# Nanobody variants against a bacterial DUF3253 domain-containing protein

Target, a DUF3253 domain-containing protein: MHPSDPQIEAALLALIAQRGHRASACPSEVARALSPDDWPVLMPRVRQVAGQLAQSGMLDISQGGQSVSPSTLPHGPWKGPIRVRLPRAT

Starting nanobody, numbered sequentially along the chain: QVQLVESGGGSVQAGGSLRLSCAASGQTSSILQMGWFRQAPGKEREGVAALVPGVRRAYYADSVKGRFTVSLDNAKNTVYLQMNSLKPEDTALYYCAAGNNIAFFEFSPETAQYWGQGTQVTVSA

Folding the sequences together gives this model.
């Protein structure tokens, strides 16, 4: 069975909750947990779901240690490494 | 460790409603997901509904979407399952489950670390 977008979302949210506010995580951990035998094939969907969550304020994305603004996020798959983390409290 | 105690099971006629509760105690800070599984006689234990407490997002098996609602009272460390429009095929032993496996929403029992004792739900035609 292929992981669904809700399953990817739930895993991303659980991963950042596990790391807490002082750490980030690599989204490949989600792909490896859900599709261990072919996880790289899942990565574009994982990144896309992460971007959607960031636009809705449920997680933050960073590259090279810098937060990526939701207003500049691409609507499709990303290039290059990203990290995900809990959003800052408001 | 973590203890999970279910309550609220019982007998109801088809179309009725029940509300299950699961109180968590102990080292609850280690829990990343909480949810409900069920096991009917002669069947495998299957996932019903789950949530990620830290972000207040809920997930459901297709067979219960629109009828069941999972929710959390963070102050009481208690998860609820509101079951509406119950059918005879919902008859099962319902288990509260919790864990810290990020694949928990796949609803495989192997992803749960803690289990309650179960509470029986019986729905008559």
């Amino acid at each position: 069975m292929h992981p669904s977008d809700p399953q990817i979302e739930a895993a991303l949210l659980a991963l950042i909750a596990q790391r807490g506010h002082r750490a980030s995580a690599c989204p490949s951990e989600v792909a490896r947990a859900l599709s261990p035998d072919d996880w790289p094939v899942l990565m574009p969907r994982v990144r896309q779901v992460a971007g959607q969550l960031a636009q809705s304020g449920m997680l933050d994305i960073s590259q090279g240690g810098q937060s990526v603004s939701p207003s500049t996020l691409p609507h499709g798959p990303w290039k290059g490494p990203i990290r995900v983390r809990l959003p800052r409290a408001t | 460790q973590v203890q999970l105690v279910e309550s609220g099971g019982g007998s109801v006629q088809a179309g009725g409603s029940l509300r299950l509760s699961c109180a968590a105690s102990g080292q609850t800070s280690s829990i990343l997901q909480m949810g409900w599984f069920r096991q009917a006689p002669g069947k495998e234990r299957e996932g019903v509904a789950a949530l990620v407490p830290g972000v207040r997002r809920a997930y459901y098996a297709d067979s219960v979407k629109g009828r069941f609602t999972v929710s959390l009272d963070n102050a009481k460390n208690t998860v609820y399952l509101q079951m509406n429009s119950l059918k005879p095929e919902d008859t099962a032993l319902y288990y509260c489950a919790a864990g810290n496996n990020i694949a928990f929403f796949e609803f495989s029992p192997e992803t749960a670390q803690y289990w309650g004792q179960g509470t029986q739900v019986t729905v008559s035609a």

Every structure and binding effect described here was a computational prediction, not a measurement.

## CDR3 and the neighboring loops

The first variant combined L32I in CDR1 with I102P in CDR3. In the starting design, the initial reference, Leu32 lay against target Gln18, and Ile102 sat among target Ala11, Ala14, Leu15, Val30 and Ala33. Per the model, binding moved downward. The variant could not be placed reliably on the target. Proline may have covered that hydrophobic patch poorly or bent the loop, though the two mutations were not separated.

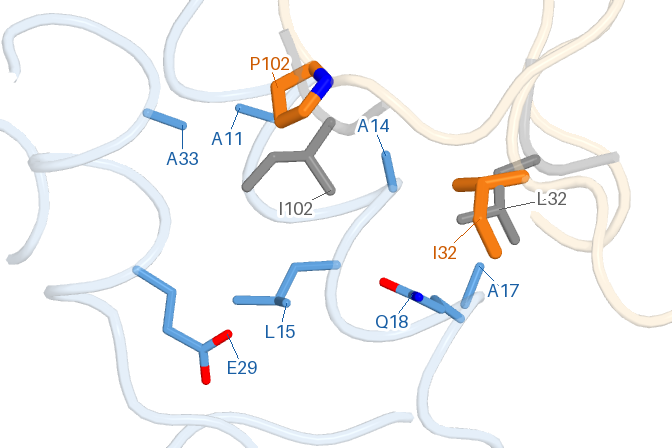
I102P and L32I near target Ala11, Ala14, Leu15, Gln18 and Ala33, with old side chains gray, new ones orange and target residues blue. Here and below, any dashes link polar atoms that lie close in one sampled model; some don't hold up in repeat predictions, and the text doesn't count them.

R57A in CDR2 came with A103G in CDR3. Arg57 had formed a salt bridge with target Glu9 and rested on Leu13 and Met58, while Ala103 grazed target Ala33 and Leu34. The predicted complex was far less stable, with no dependable pose. Alanine could supply neither arginine's charge nor its reach, and glycine may also have loosened CDR3.

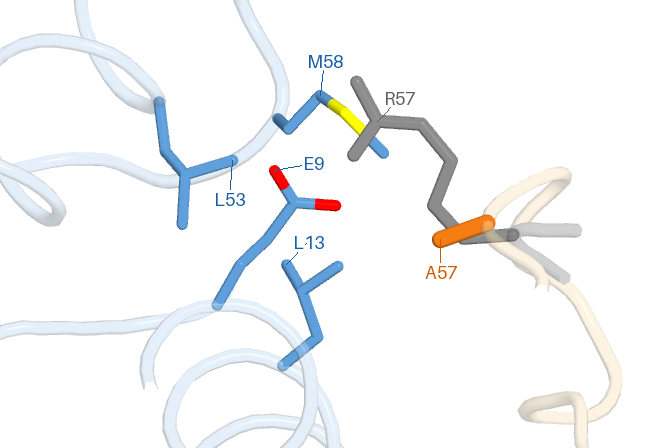
R57A laid onto the earlier design's pose, near target Glu9, Leu13 and Met58.

F105L and E106S changed adjacent CDR3 residues. Phe105 had touched target Pro6, Gln7 and Ala10, and Glu106 had touched Gln7. The pair had a roughly neutral influence on predicted binding, and the reference was kept. Leu105 retained only Ala10, and Ser106 just brushed Gln7, suggesting that the lost contacts had contributed little.

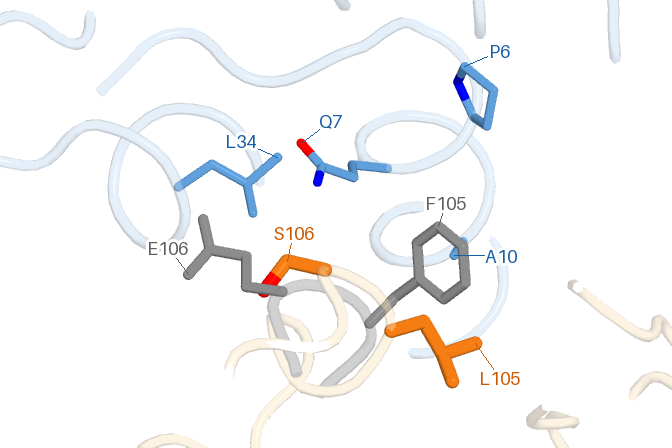
F105L and E106S beside target Pro6, Gln7 and Ala10.

L32I was next paired with I102R, again altering the binder's contacts with target Gln18 and the patch around Leu15 and Val30. This rendered the binder far less potent in the prediction. No trustworthy pose emerged. A likely cause was the long, charged arginine landing among nonpolar side chains.

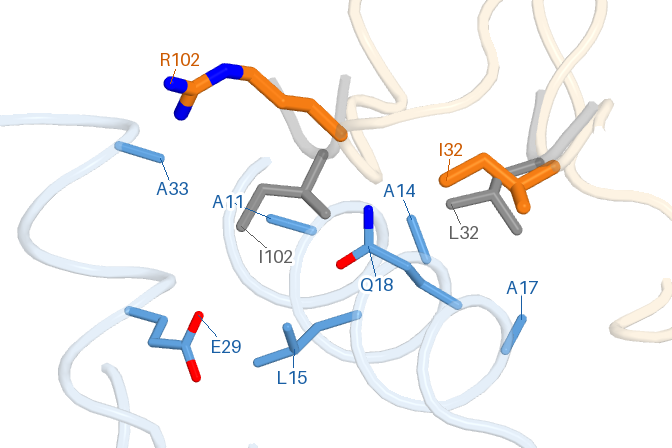
I102R and L32I laid onto the earlier design's pose, near target Ala14, Leu15, Gln18, Glu29 and Ala33.

## CDR2 and position 102

V52A accompanied I102Y. Val52, in CDR2, had leaned on target Leu13 and Ala14, near the patch occupied by the binder's Ile102. The modelled hold on the target was much looser, and the binder's placement was uncertain. Alanine may have left a gap, tyrosine may have crowded its site, or both.

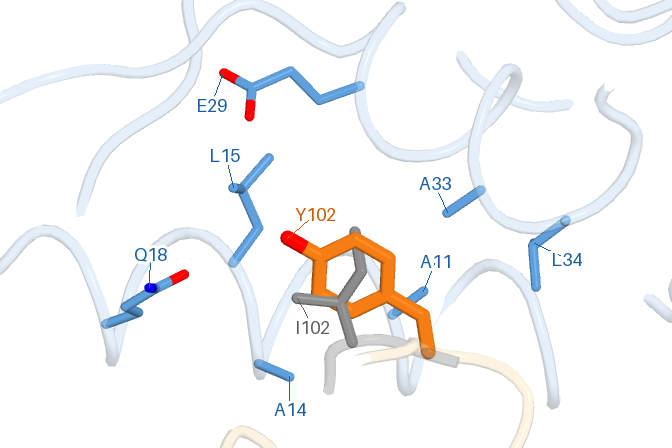
I102Y near target Ala11, Ala14, Leu15, Ala33 and Leu34.

Y59R was combined with I102V. Tyr59, in CDR2, had hydrogen-bonded to target Glu9 and lain against Glu9 and Ala10, while Ile102 covered the Leu15 patch. The pair made for a far worse predicted binder, with no well-defined pose. Arginine could in principle have paired with Glu9, but it lacked tyrosine's ring, and valine was a carbon short of isoleucine. Either loss could have mattered.

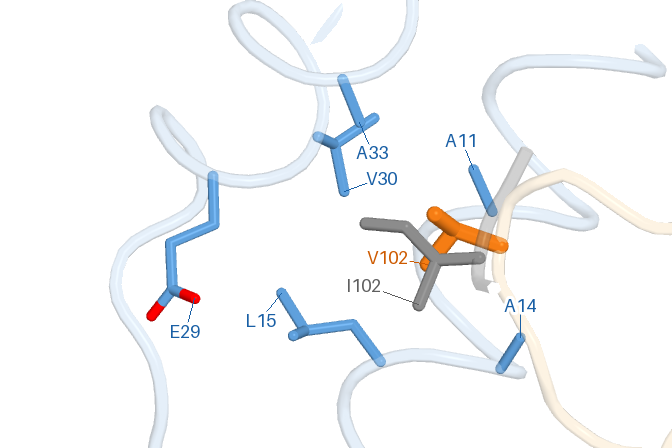
I102V near target Ala11, Ala14, Leu15, Val30 and Ala33.

V55W and R57V both fell in CDR2. Val55 had touched target Leu13, and Arg57 had reached Glu9, Leu13 and Met58. Computed binding moved sharply downward, and the model found no convincing arrangement. As with R57A, the salt bridge was no longer possible, although tryptophan's bulk offered a second explanation.

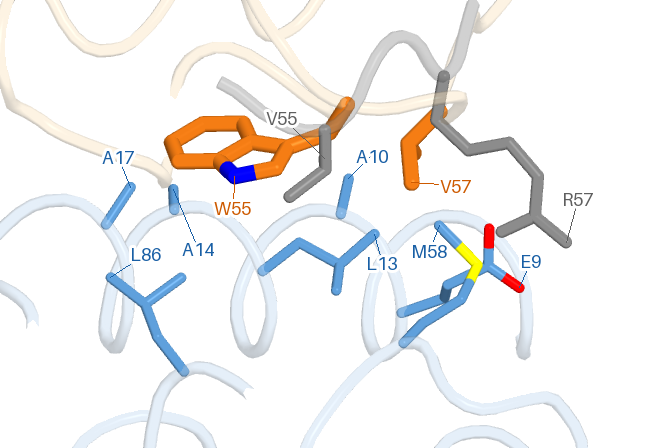
R57V and V55W laid onto the earlier design's pose, near target Glu9, Leu13, Ala17 and Met58.

I102L and A103W altered the CDR3 residue on the Leu15 patch and its neighbor, which only skimmed target Ala33 and Leu34. Following these mutations, the complex was predicted to be less stable. Its geometry was unresolved. Leucine preserved size and hydrophobicity, so its different branching or the much larger tryptophan may have spoiled the fit.

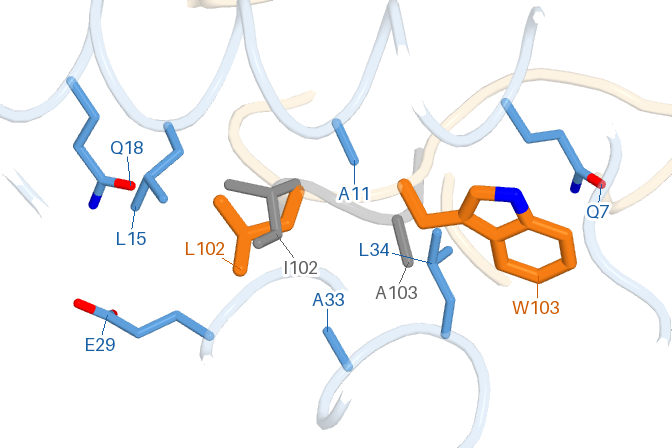
I102L and A103W near target Ala11, Leu15, Ala33 and Leu34.

## Along the target helix from Ala10 to Gln18

V52D was made with N100T. Val52 had contacted target Leu13 and Ala14, whereas Asn100, in CDR3, had no persistent partner. The pair strongly disfavored binding in the model and gave no reliable pose. Burying a carboxylate against a nonpolar helix face was probably costly, though an effect of threonine on the loop could not be excluded.

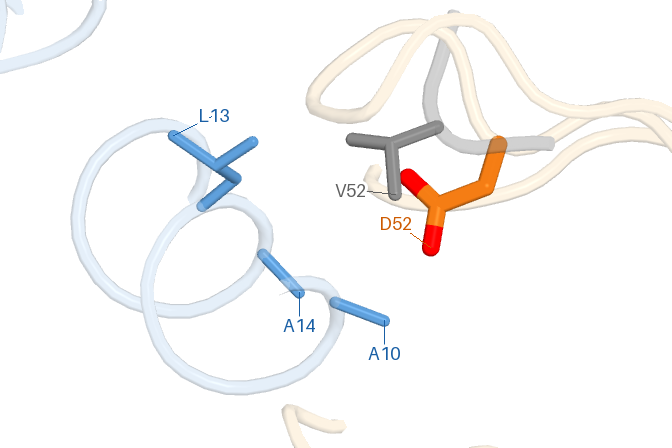
V52D facing target Ala10, Leu13 and Ala14.

Another variant joined L32I to V52I, where the old residues had touched target Gln18 and target Leu13 and Ala14, respectively. These rendered the binder more potent by prediction, and the variant became the reference. Ile32 stayed on Gln18, and Ile52 kept valine's contacts while extending to Ala10. Elsewhere, the binder's Phe107 gained target Pro6, Gln7 and Ala10, and Tyr59 lost its packing against Glu9. The extra carbon at 52 plausibly filled space over the helix, but neither mutation was tested alone. Ile32's presence here also pointed to position 102 as the likelier problem in the earlier L32I variants.

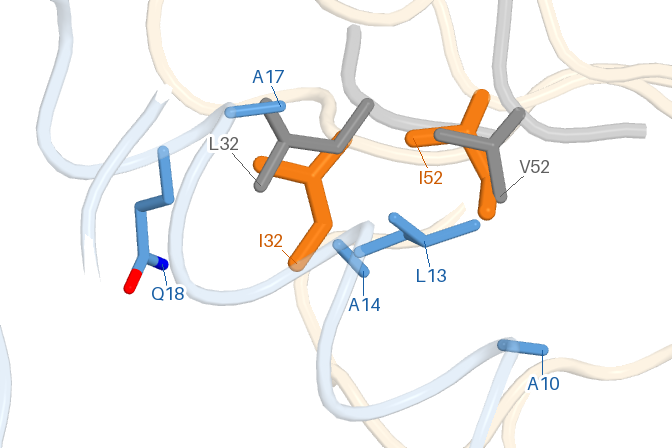
V52I and L32I along target Ala10, Leu13, Ala14, Ala17 and Gln18.

G54K in CDR2 was paired with F104N in CDR3. Gly54 had made only glancing contact with target Ala17, and Phe104 had rested on target Ala10. The predicted hold was tighter than the reference's, and both mutations were carried forward. Lys54 lay against Ala17, Asn104 still met Ala10, and the binder's Asn100 gained a backbone hydrogen bond with target Gln18. The binder lost Phe107's contact with Ala10 and a hydrogen bond from Ser108 to Gln7. Lysine's aliphatic stem may have added useful surface, or the smaller asparagine may have let CDR3 settle differently.

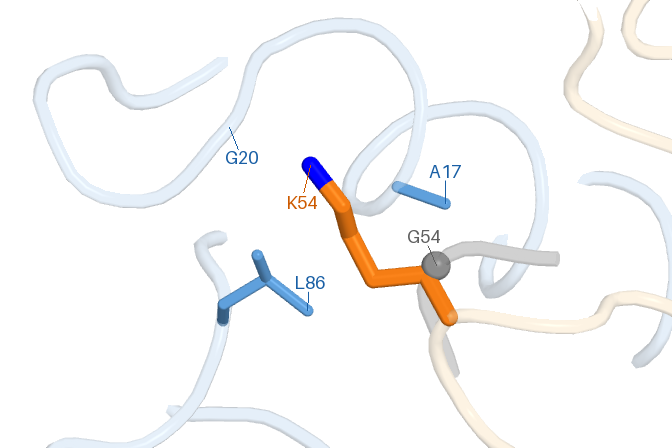
G54K near target Ala17, Gly20 and Leu86.

Q113D changed a residue late in CDR3 that had no lasting contact with the target. It made for a worse binder in the model and was not kept. Asp113 also stayed clear of the target, so the contacts did not explain the result.

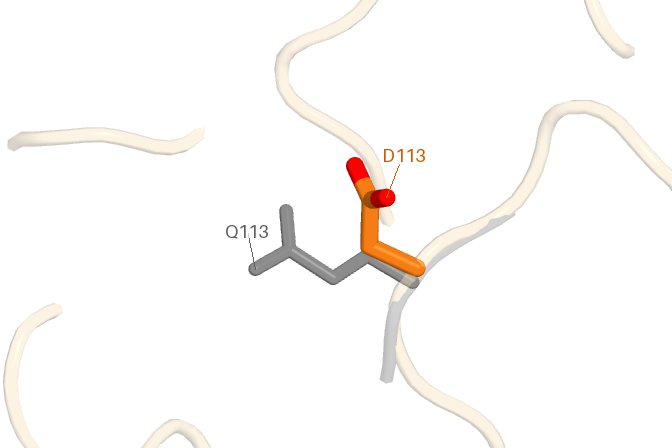
Q113D, with no target residue close enough to be drawn.

I32V and I52P were then introduced together. Ile32 by now touched target Ala14 and Gln18, and Ile52 spanned Ala10, Leu13 and Ala14. Per the model, binding fell far below the reference. Val32 kept only Gln18 and Pro52 only Ala14. The contact of the binder's Lys54 with Ala17 disappeared, as did Asn100's hydrogen bond with Gln18. The shorter side chains apparently covered less of the helix, and proline may have distorted CDR2.

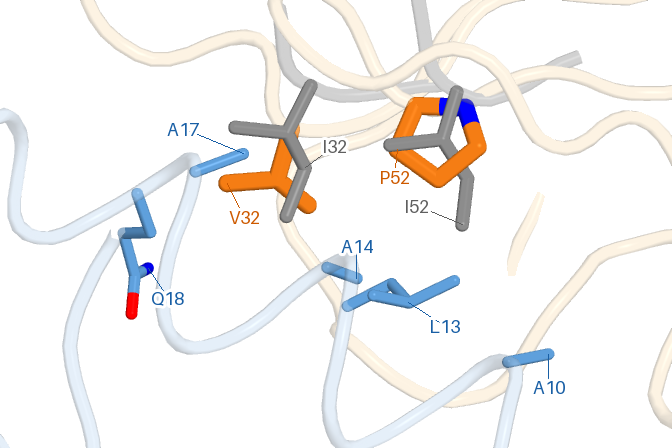
I52P and I32V beside target Ala10, Leu13, Ala14, Ala17 and Gln18.

## The edge and center of the interface

E106L replaced a CDR3 glutamate that, in this reference, no longer touched the target consistently. The computed complex was more stable, and this variant became the reference. Leu106 made no regular contact either, leaving the gain unexplained by contacts. Removing a negative charge or changing the loop's shape might have helped indirectly.

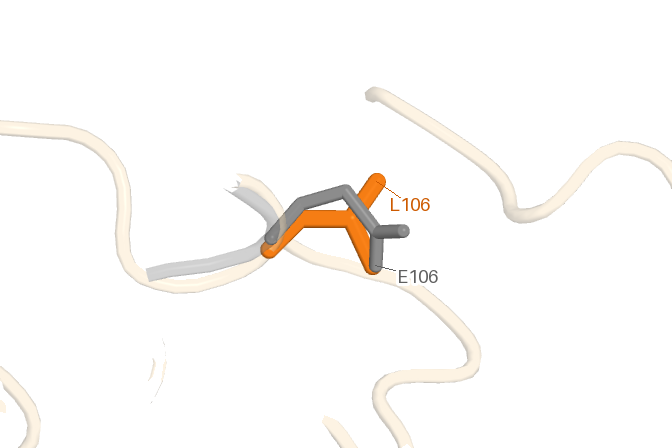
E106L, with no target residue near enough to be shown.

I52R changed only the CDR2 residue lying over target Ala10, Leu13 and Ala14. It strongly disfavored predicted binding, and the binder could not be positioned with any certainty. This nonpolar site probably had neither room nor a partner for a long, charged side chain. Together with the alanine, aspartate and proline variants, it suggested a need for a medium-sized, branched hydrophobic residue.

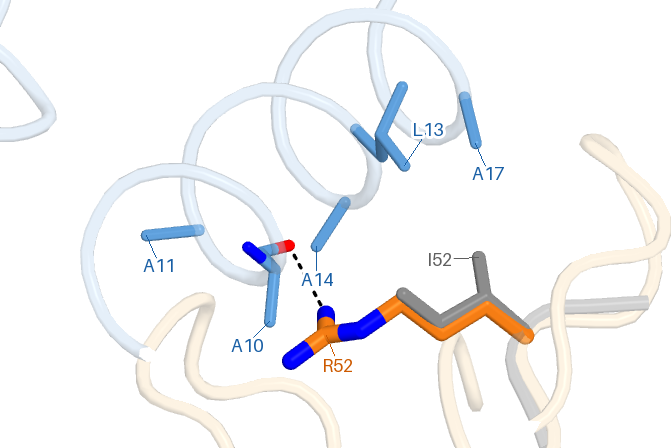
I52R near target Ala10, Ala11, Leu13, Ala14 and Ala17.

I102N was also made alone, at a point when Ile102 contacted target Ala14, Leu15, Val30 and Ala33. It rendered the binder far less potent in the model. Asn102 retained only Leu15. The binder's Ile52 lost Ala10, while Lys54 gained a hydrogen bond to the backbone of target Ala17. Asparagine was near isoleucine in size, so its polar amide was the likely mismatch. This variant isolated the importance of position 102, which the paired mutations had only implied.

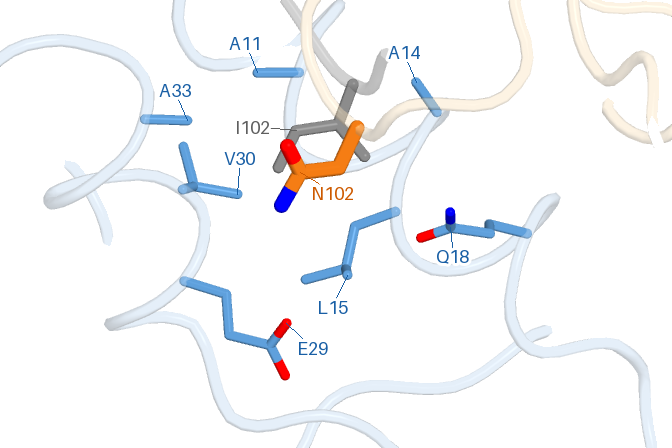
I102N among target Ala14, Leu15, Val30 and Ala33.

## CDR3 near target Pro6 and Gln7

F107I came with S108R. Phe107 had lain against target Pro6 and Gln7, and Ser108 had lightly touched Gln7. The expected hold was looser than the reference's. Ile107 kept Gln7 but lost Pro6, and Arg108 formed a hydrogen bond to the backbone of target Ala33. Aromatic rings often stack well on proline, and the new bond apparently did not compensate for losing that contact.

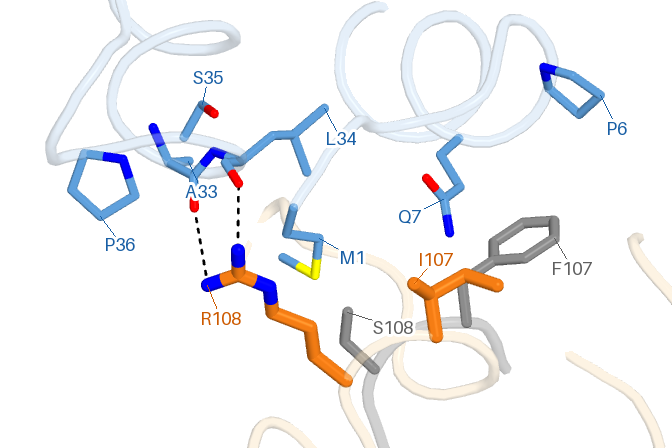
F107I and S108R near target Pro6, Gln7, Ala33 and Leu34.

F107L and S108T changed the same two residues facing target Pro6 and Gln7. They made for a much worse predicted binder. Leu107 reached only Gln7, and Thr108 had no stable contact. Both aliphatic replacements at 107 had thus lost Pro6, supporting a role for the ring, although position 108 changed each time.

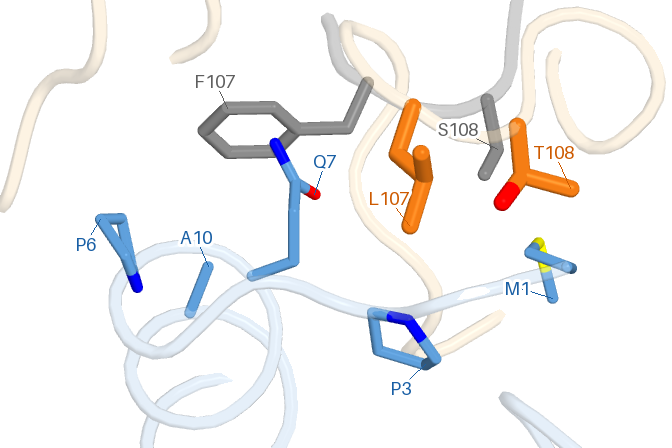
F107L and S108T near target Pro3, Pro6, Gln7 and Ala10.

T111S trimmed a CDR3 residue that had no consistent target contact. Modelled binding moved neither appreciably up nor down, and the reference was retained. Ser111 likewise found no partner, as might be expected of a conservative change away from the interface.

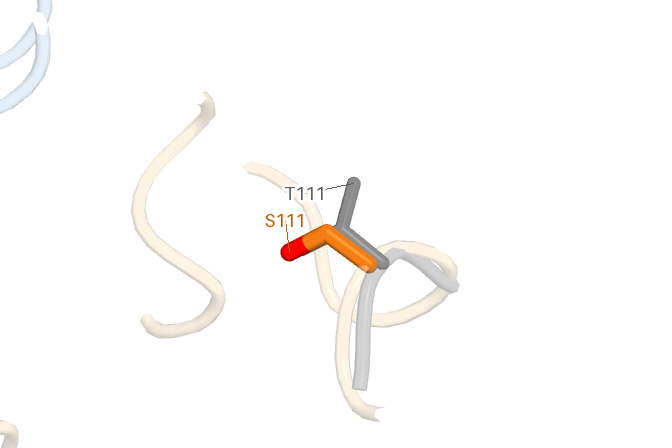
T111S, with no target residue within drawing range.

## The complex as a whole

The best design carried L32I, V52I, G54K, F104N and E106L. It was predicted to bind far better than the starting nanobody, and its interface was modelled with confidence.

Final sequence: QVQLVESGGGSVQAGGSLRLSCAASGQTSSIIQMGWFRQAPGKEREGVAALIPKVRRAYYADSVKGRFTVSLDNAKNTVYLQMNSLKPEDTALYYCAAGNNIANFLFSPETAQYWGQGTQVTVSA

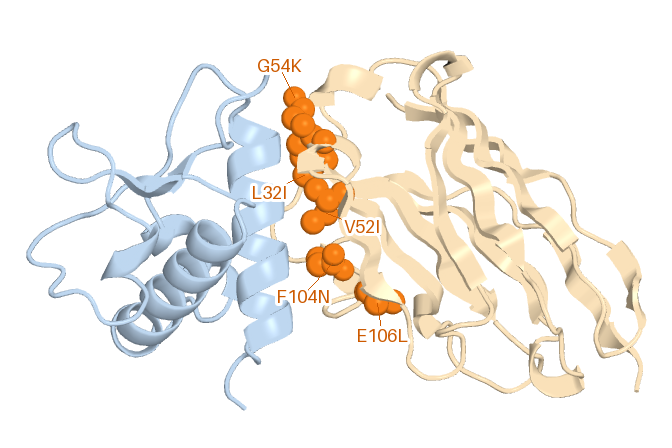
The whole final complex, with the target pale blue, the binder pale orange and the side chains that differ from the start as orange spheres.

## What this target wants from a binder

The predictions favored close, branched hydrophobic packing on the target's alanine-rich helix and the adjoining Val30 and Ala33. The binder's Ile102, against Ala14, Leu15, Val30 and Ala33, and Ile52, over Ala10, Leu13 and Ala14, had the clearest support, since single mutations at each caused large predicted losses. Binder Ile32 covered target Ala14, Ala17 and Gln18, with Val55 on Leu13 and Lys54 on Ala17.

Around that core, the favored design met target Glu9 with a salt bridge from Arg57 and a hydrogen bond from Tyr59, and target Gln18 with a backbone hydrogen bond involving Asn100. It also held the ring of Phe107 against target Pro6 and Gln7. Evidence for these came from paired mutations and was less direct. Binder positions 104, 105, 106 and 111 tolerated change, with leucine preferred to glutamate at 106 for reasons the contacts did not reveal.

The predictions argued against charged, polar, bulky or shortened side chains at binder positions 52 and 102, including proline. They also argued against giving up the partners of target Glu9, replacing the ring at 107, and placing aspartate at 113.